Mutations in a nanobody designed against a YcfA family protein

The nanobody covered a surface of its target, a YcfA family protein from the Patescibacteria group, that ran from one face of a helix across neighbouring strands to the adjoining loops. All structures and outcomes described here were computed, not measured in an experiment.

Target: MPRGLFNWTYKDVIDFISENGFIFYKQREDSHEYWINESTKAVVDISFHGQKSFRPRTFETMIRQSKINKKVWRDWASR

Starting nanobody: QVQLVETGGGLVQPGGSLRLSCTASGFPFKYFVMNWVRQAPGKGLEWLSGINSKGDTTSYADSVKGRFTISRDNAKNTLYLQMNSLQPDDTAVYFCARSKTREISRNVGDFSYWGQGTQVTVSS

A model of the two together, with the target as the first chain:
């Protein structure tokens, strides 16, 4: 499990956004997946990352793309 | 890393049955559409069947409809193909593959990760 905004893995991101209305849409490249929230039209571009944590810049980009307040991400990880 | 491993192939007599399994690792299996594809000797890839992420929607090629049944167990990260009434022209290497799309597609160009395949041979 991540702690706050730290140590988020591919699995953590997928689990979080799927609980927040995102569904898998398509894969454009072998490693790039697009997940969408049809209510908000948000699209998150997620690269498959194995079990390693995302780098901070990459994770911040996904937060922005999600249109989900950073606090919601942080609170989910603190549960 | 993504892995798909097919098992359950072998030699079977005409009219026989066989159950294939595909064990997935390295990705969250339960969110993805999965497929079975076969390749007979000297032939191209033939899509056989697909199943949605929940397992409640399936689709089949006409060549196998009524004889083959696709299913999945998301708790075990495993895809299945039950093959009944096997005939010699079902002889092929059978692959499982993950779709690039959220809906079932018959186009093998829409599949990104493939297993190594398992040989099925139907002969007297």
């Amino acid at each position: 499990m991540p702690r706050g905004l730290f140590n988020w893995t591919y699995k953590d991101v997928i689990d979080f956004i799927s609980e927040n209305g995102f569904i898998f849409y398509k894969q454009r490249e072998d490693s790039h997946e697009y997940w969408i929230n049809e209510s908000t039209k948000a699209v998150v571009d997620i690269s498959f990352h194995g079990q390693k944590s995302f780098r901070p810049r990459t994770f911040e980009t996904m937060i922005r793309q999600s249109k989900i307040n950073k606090k919601v991400w942080r609170d989910w990880a603190s549960r | 890393q993504v892995q798909l491993v097919e098992t359950g192939g072998g030699l079977v007599q005409p009219g026989g049955s066989l159950r294939l399994s595909c064990t997935a690792s390295g990705f969250p299996f339960k969110y993805f559409v999965m497929n079975w594809v076969r390749q007979a000797p000297g032939k191209g890839l033939e899509w056989l069947s697909g199943i949605n992420s929940k397992g409640d929607t399936t689709s089949y090629a006409d060549s196998v409809k009524g004889r083959f049944t696709i299913s999945r167990d998301n708790a075990k990260n495993t895809l299945y193909l039950q093959m009944n009434s096997l005939q010699p022209d079902d002889t092929a290497v059978y692959f499982c593959a993950r779709s690039k799309t959220r809906e079932i597609s018959r186009n093998v160009g829409d599949f990104s990760y493939w297993g190594q395949g398992t040989q099925v041979t139907v002969s007297s």

Numbering is sequential along each chain and follows no antibody scheme. Each trial mutated the working design, meaning the best nanobody so far, and was compared with it.

Trial 1. P28R and F32D changed CDR1, where P28 rested on target Y10 and I14, and F32 on target F24, E33 and W35. The variant was predicted to underperform the working design. It could not be placed reliably, perhaps because charged side chains suited this largely hydrophobic patch poorly.

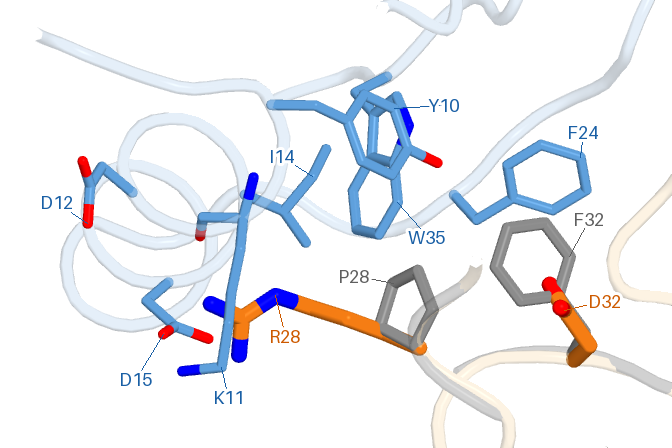
P28R and F32D laid onto the earlier pose near target Y10, I14, F24 and W35, with old side chains gray, new ones orange and target residues blue. Dashes in these pictures mark polar contacts in a single prediction; the text follows the consensus of the predictions, so the two can differ.

Trial 2. Y31L replaced a CDR1 ring that touched target I14 and W35 and hydrogen-bonded to S18. R102S replaced a CDR3 arginine that lay on target I23 and Y25, paired backbones with Y25 and formed a salt bridge with E38. Together they gave looser predicted binding. No dependable pose emerged, possibly because the smaller residues gave up too much packing.

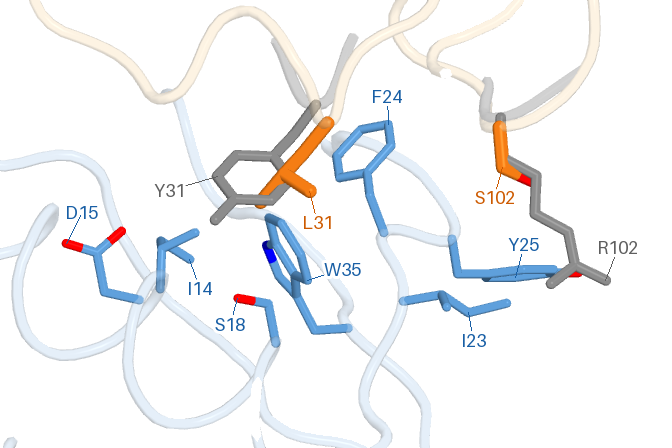
Y31L and R102S near target I14, S18, Y25 and W35.

Trial 3. G26W replaced a CDR1 glycine that grazed target F48, and R102N removed the arginine bridging to target E38. The prediction was a gain, and both were carried forward. W26 packed against target Q51, while N102 touched target F24 and hydrogen-bonded to its backbone. These contacts apparently outweighed losing the salt bridge, binder K100's packing on target Q27 and binder Y113's bond to target D30.

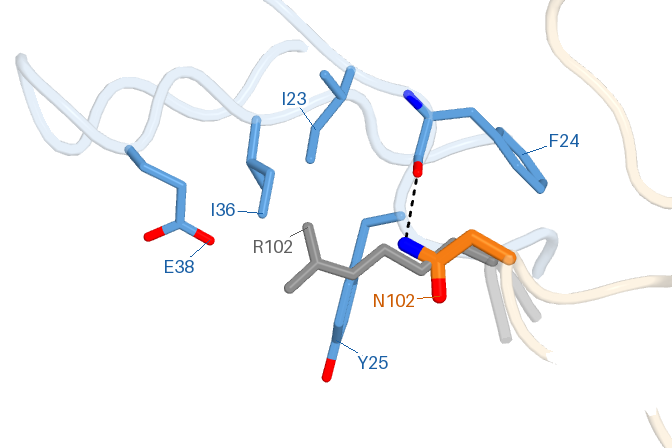
R102N near target I23, F24, Y25 and E38.

Trial 4. Y31F removed the hydroxyl bonded to target S18, and Y113F changed a CDR3 residue that brushed target Q27 and S31. The variant roughly matched the working design in predicted binding and was not kept. F31 still packed against target I14, S18 and W35, and F113 remained marginal, suggesting that the ring at 31 mattered more than its hydroxyl.

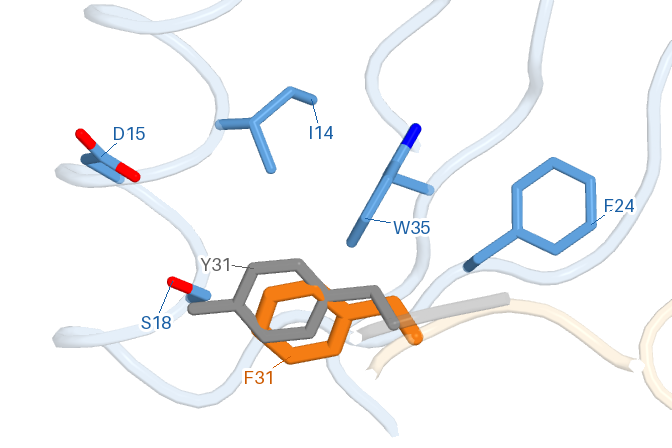
Y31F near target I14, S18 and W35.

Trial 5. W26Y changed the ring on target Q51, and F32W the ring on target F24, E33 and W35. Introducing them loosened modelled binding. Y26 only skimmed target F48 and Q51, W32 lost target W35, and binder P28 lost target I14. The smaller ring may have reached too little while the larger fitted awkwardly.

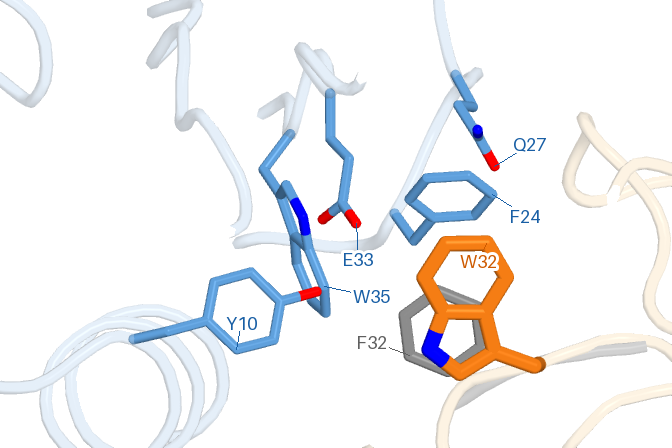
F32W near target F24, E33 and W35.

Trial 6. P28A and Y31V trimmed residues on the target helix, and N102K changed a contact with target F24. R98N removed a CDR3 arginine that hydrogen-bonded to target Q27 and formed a salt bridge with E33. The computed result was a large loss. No trustworthy pose remained, and no single mutation could be blamed.

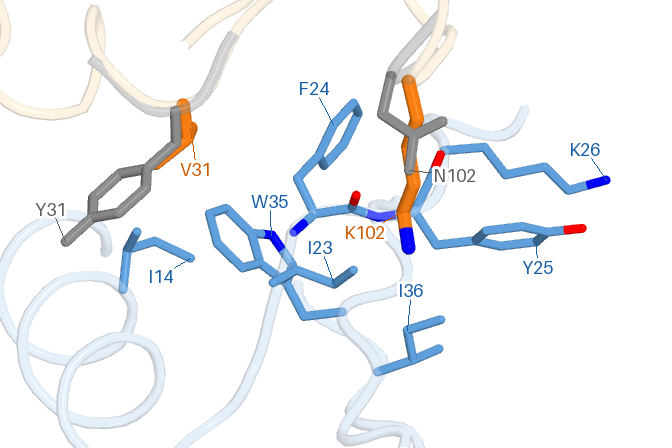
Y31V and N102K laid onto the earlier pose near target I14, F24, Y25 and W35.

Trial 7. F32L replaced the ring on target F24, E33 and W35, and R98K the arginine holding target Q27 and E33. This nanobody was predicted to fall far short of the working design. Its placement was uncertain. Hydrophobicity and charge were preserved, so the flat ring, arginine's branched hydrogen-bonding group or both probably mattered.

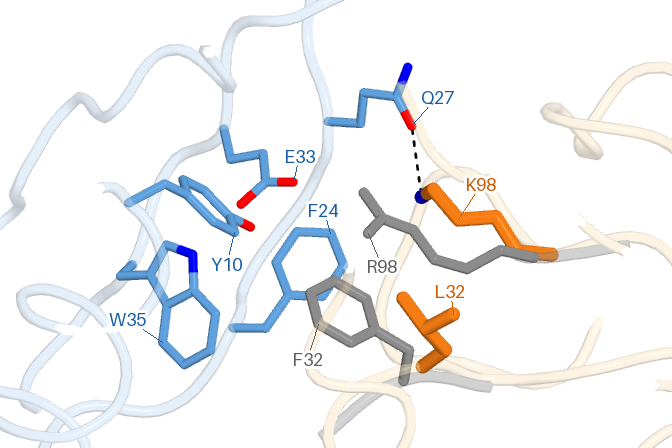
R98K and F32L near target F24, Q27, E33 and W35.

Trial 8. F32Y changed the same ring, alongside K100R, T101S and E103Y in CDR3. K100 paired backbones with target Q27, T101 grazed target F24, Y25 and K26, and E103 had no steady contact. The mutations tightened predicted binding, and all were kept. Y32 hydrogen-bonded to target Y10 and E33 but left W35. R100 retained the pairing, packed against target Q27 and E29, and bonded to the backbones of R28 and E29. S101 and Y103 made little or no contact, so positions 32 and 100 were the likelier contributors.

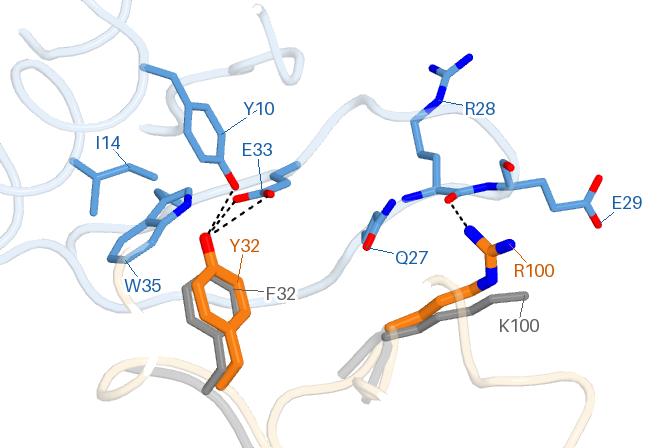
F32Y and K100R near target Y10, Q27, R28, E29 and E33.

Trial 9. Y31F again removed the bond to target S18, and R100M removed the group bonded to the backbones of target R28 and E29. The prediction was essentially no change, and neither was adopted. F31 kept its packing, and M100 still paired with target Q27 and lay along Q27 and E29. That packing may have mattered more than charge.

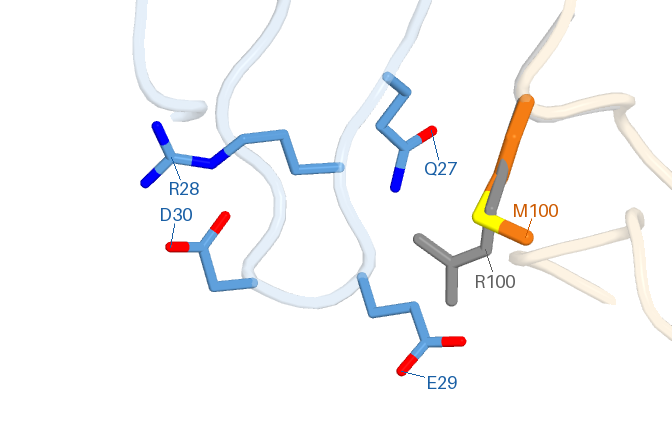
R100M near target Q27, R28 and E29.

Trial 10. Y31A removed the ring on target I14, S18 and W35, and S112Q lengthened a CDR3 residue hydrogen-bonded to target Q27. In predicted binding, the variant trailed the working design by a wide margin. It had no reliable pose. A gap at the helix or crowding at Q27 could have been responsible.

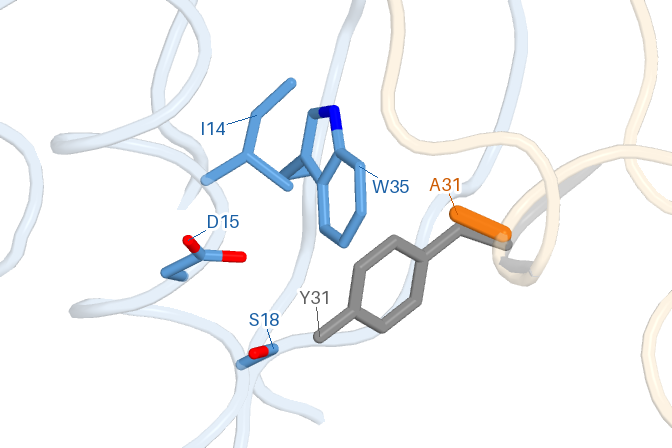
Y31A laid onto the earlier pose near target I14, S18 and W35.

Trial 11. Y31R replaced that ring again. N102L replaced an asparagine that by now packed against target F24 and Y25 and bonded to both backbones. Introducing the pair made modelled binding far looser. The pose was unresolved. Arginine may have suited the hydrophobic patch poorly, and leucine's side chain could not hydrogen-bond.

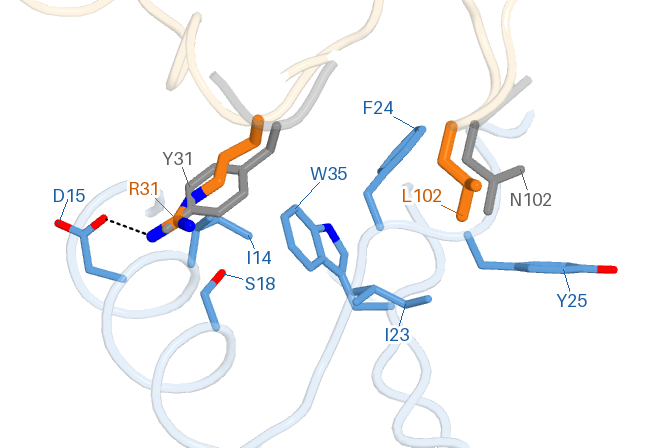
Y31R and N102L near target I14, F24, Y25 and W35.

Trial 12. Y31W enlarged the ring on the target helix, R98F removed the partner of target Q27 and E33, and N102D put a charge on the residue beside target F24 and Y25. The calculation indicated a large loss. No pose was credible. Losing the salt bridge was one plausible cause among several.

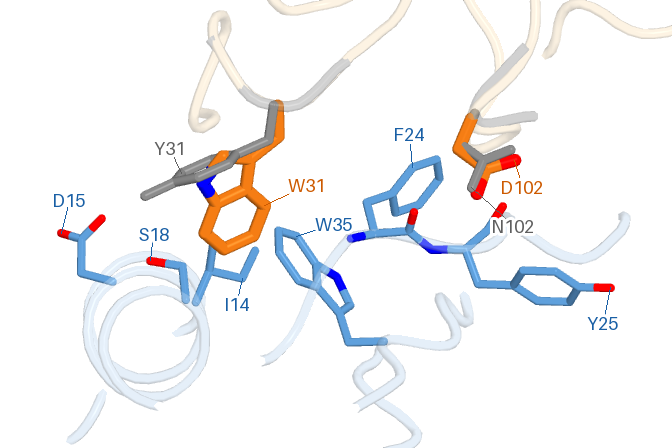
Y31W and N102D laid onto the earlier pose near target I14, F24, Y25 and W35.

Trial 13. P28M replaced the proline on target I14, and S101E a serine that brushed target F24 and Y25. The variant was predicted to bind less well than the working design. M28 nevertheless packed against target K11 and I14, and E101 formed a salt bridge with target K26. The contacts did not explain the result.

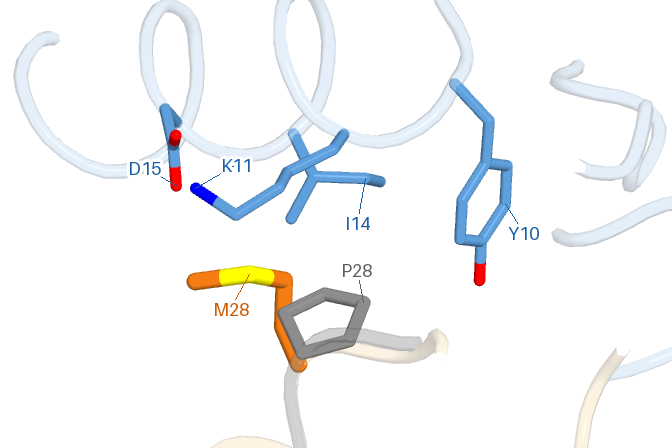
P28M near target Y10, K11 and I14.

Trial 14. P28F changed the proline on target I14, and R98Y the arginine bonded to target Q27 and E33. With both in place, predicted binding was much weaker. The nanobody could not be positioned with confidence, as with every earlier replacement of R98. That implicated the arginine without excluding an effect of P28F.

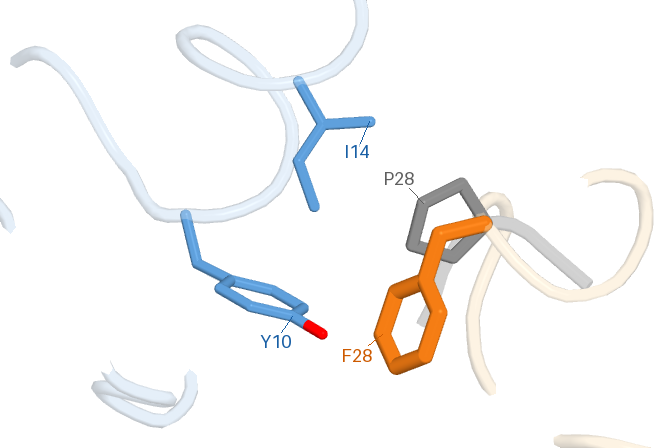
P28F laid onto the earlier pose near target Y10 and I14.

Trial 15. R100Q shortened the side chain spanning target Q27 to E29, and S101K changed the serine beside target F24 and Y25. The computed outcome was a loss. Q100 held target Q27 but no longer reached R28 or E29, while K101 remained marginal. Since methionine had kept the E29 packing and been tolerated, that contact probably mattered.

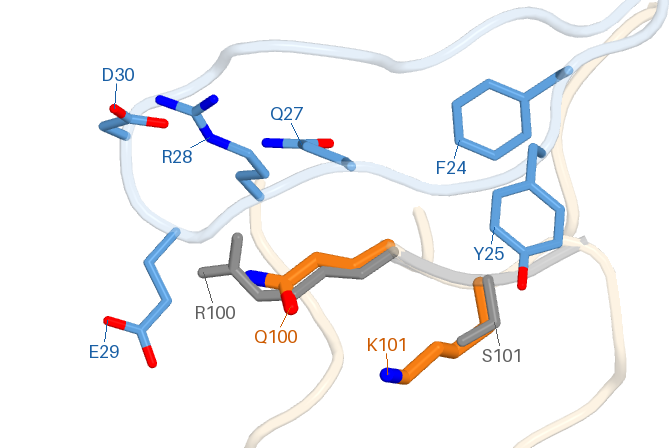
R100Q and S101K near target F24, Y25, Q27 and E29.

Trial 16. F27H changed a CDR1 residue that grazed target Y10, Y32F removed the hydroxyl bonded to target Y10 and E33, and S53H changed a CDR2 residue without steady contact. The variant was predicted to outperform the working design and replaced it. H27 packed against target F48, F32 lay on target F24 and W35, and H53 found no steady partner. Binder W26 gained target F48 and G50, and binder Y113 bonded to target Q27. Closer packing around the F48 loop was a plausible reason.

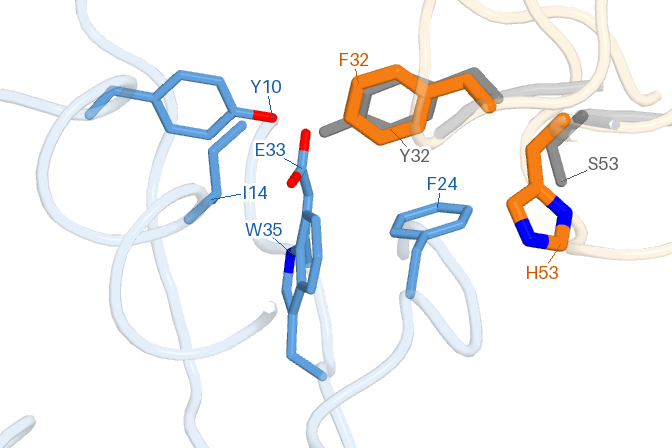
Y32F and S53H, with target Y10, F24, E33 and W35.

Trial 17. H27G removed the ring on target F48, R100K changed the arginine reaching target E29, and S99M and S101F enlarged CDR3 serines that skimmed target F24. Together they loosened predicted binding. G27 lost contact, K100 kept only its backbone pairing, M99 stayed marginal and binder W26 left target G50. New packing by binder F101, Q1 and P28, on target K26, F48 and Y10 respectively, apparently did not compensate.

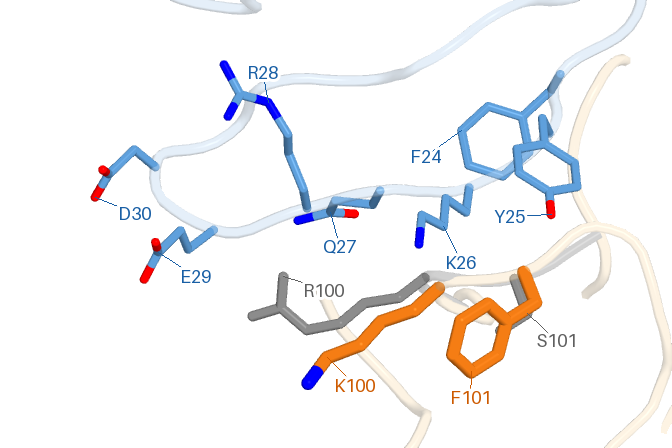
R100K and S101F near target K26, Q27 and E29.

Trial 18. F32Y changed the ring on target F24 and W35, R98Y the partner of target Q27 and E33, and N102V the asparagine along target F24 and Y25. The prediction was a large loss. No dependable pose emerged. Y32 had appeared in an earlier working design, so R98Y or N102V was the likelier cause.

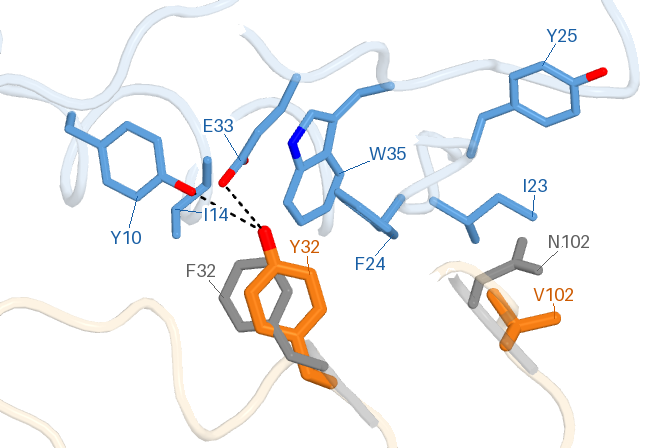
F32Y and N102V near target F24, Y25, E33 and W35.

The best design came from trial 16 and carried G26W, F27H, S53H, K100R, T101S, R102N and E103Y. It was predicted to bind far better than the starting nanobody, and its interface was modelled with confidence.

Final nanobody: QVQLVETGGGLVQPGGSLRLSCTASWHPFKYFVMNWVRQAPGKGLEWLSGINHKGDTTSYADSVKGRFTISRDNAKNTLYLQMNSLQPDDTAVYFCARSRSNYISRNVGDFSYWGQGTQVTVSS

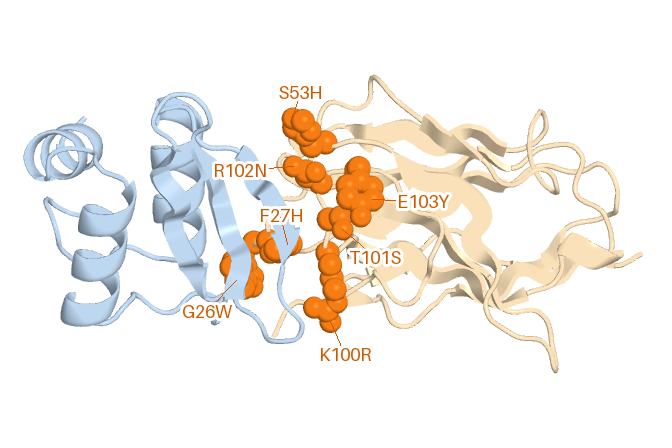
The final complex, with the target pale blue, the binder pale orange and side chains that differ from the start as orange spheres.

In CDR1, the predictions favored rings: W26 and H27 against the target's F48 loop, tyrosine or phenylalanine at 31 on target I14, S18 and W35, and phenylalanine or tyrosine at 32 on target F24. They also favored keeping P28 beside the target helix. In CDR3, they favored R98 for target Q27 and E33, a long side chain at 100 that packed on target E29 (arginine or methionine), and N102 along the backbone of target F24 and Y25. Binder S112 and Y113 supplied further hydrogen bonds to target Q27.

Mutations always came in groups, so these preferences were inferences. The predictions argued against replacing R98, even with lysine, against aliphatic, charged or tryptophan side chains at 31 and 32, and against enlarging S101, even where that added a contact.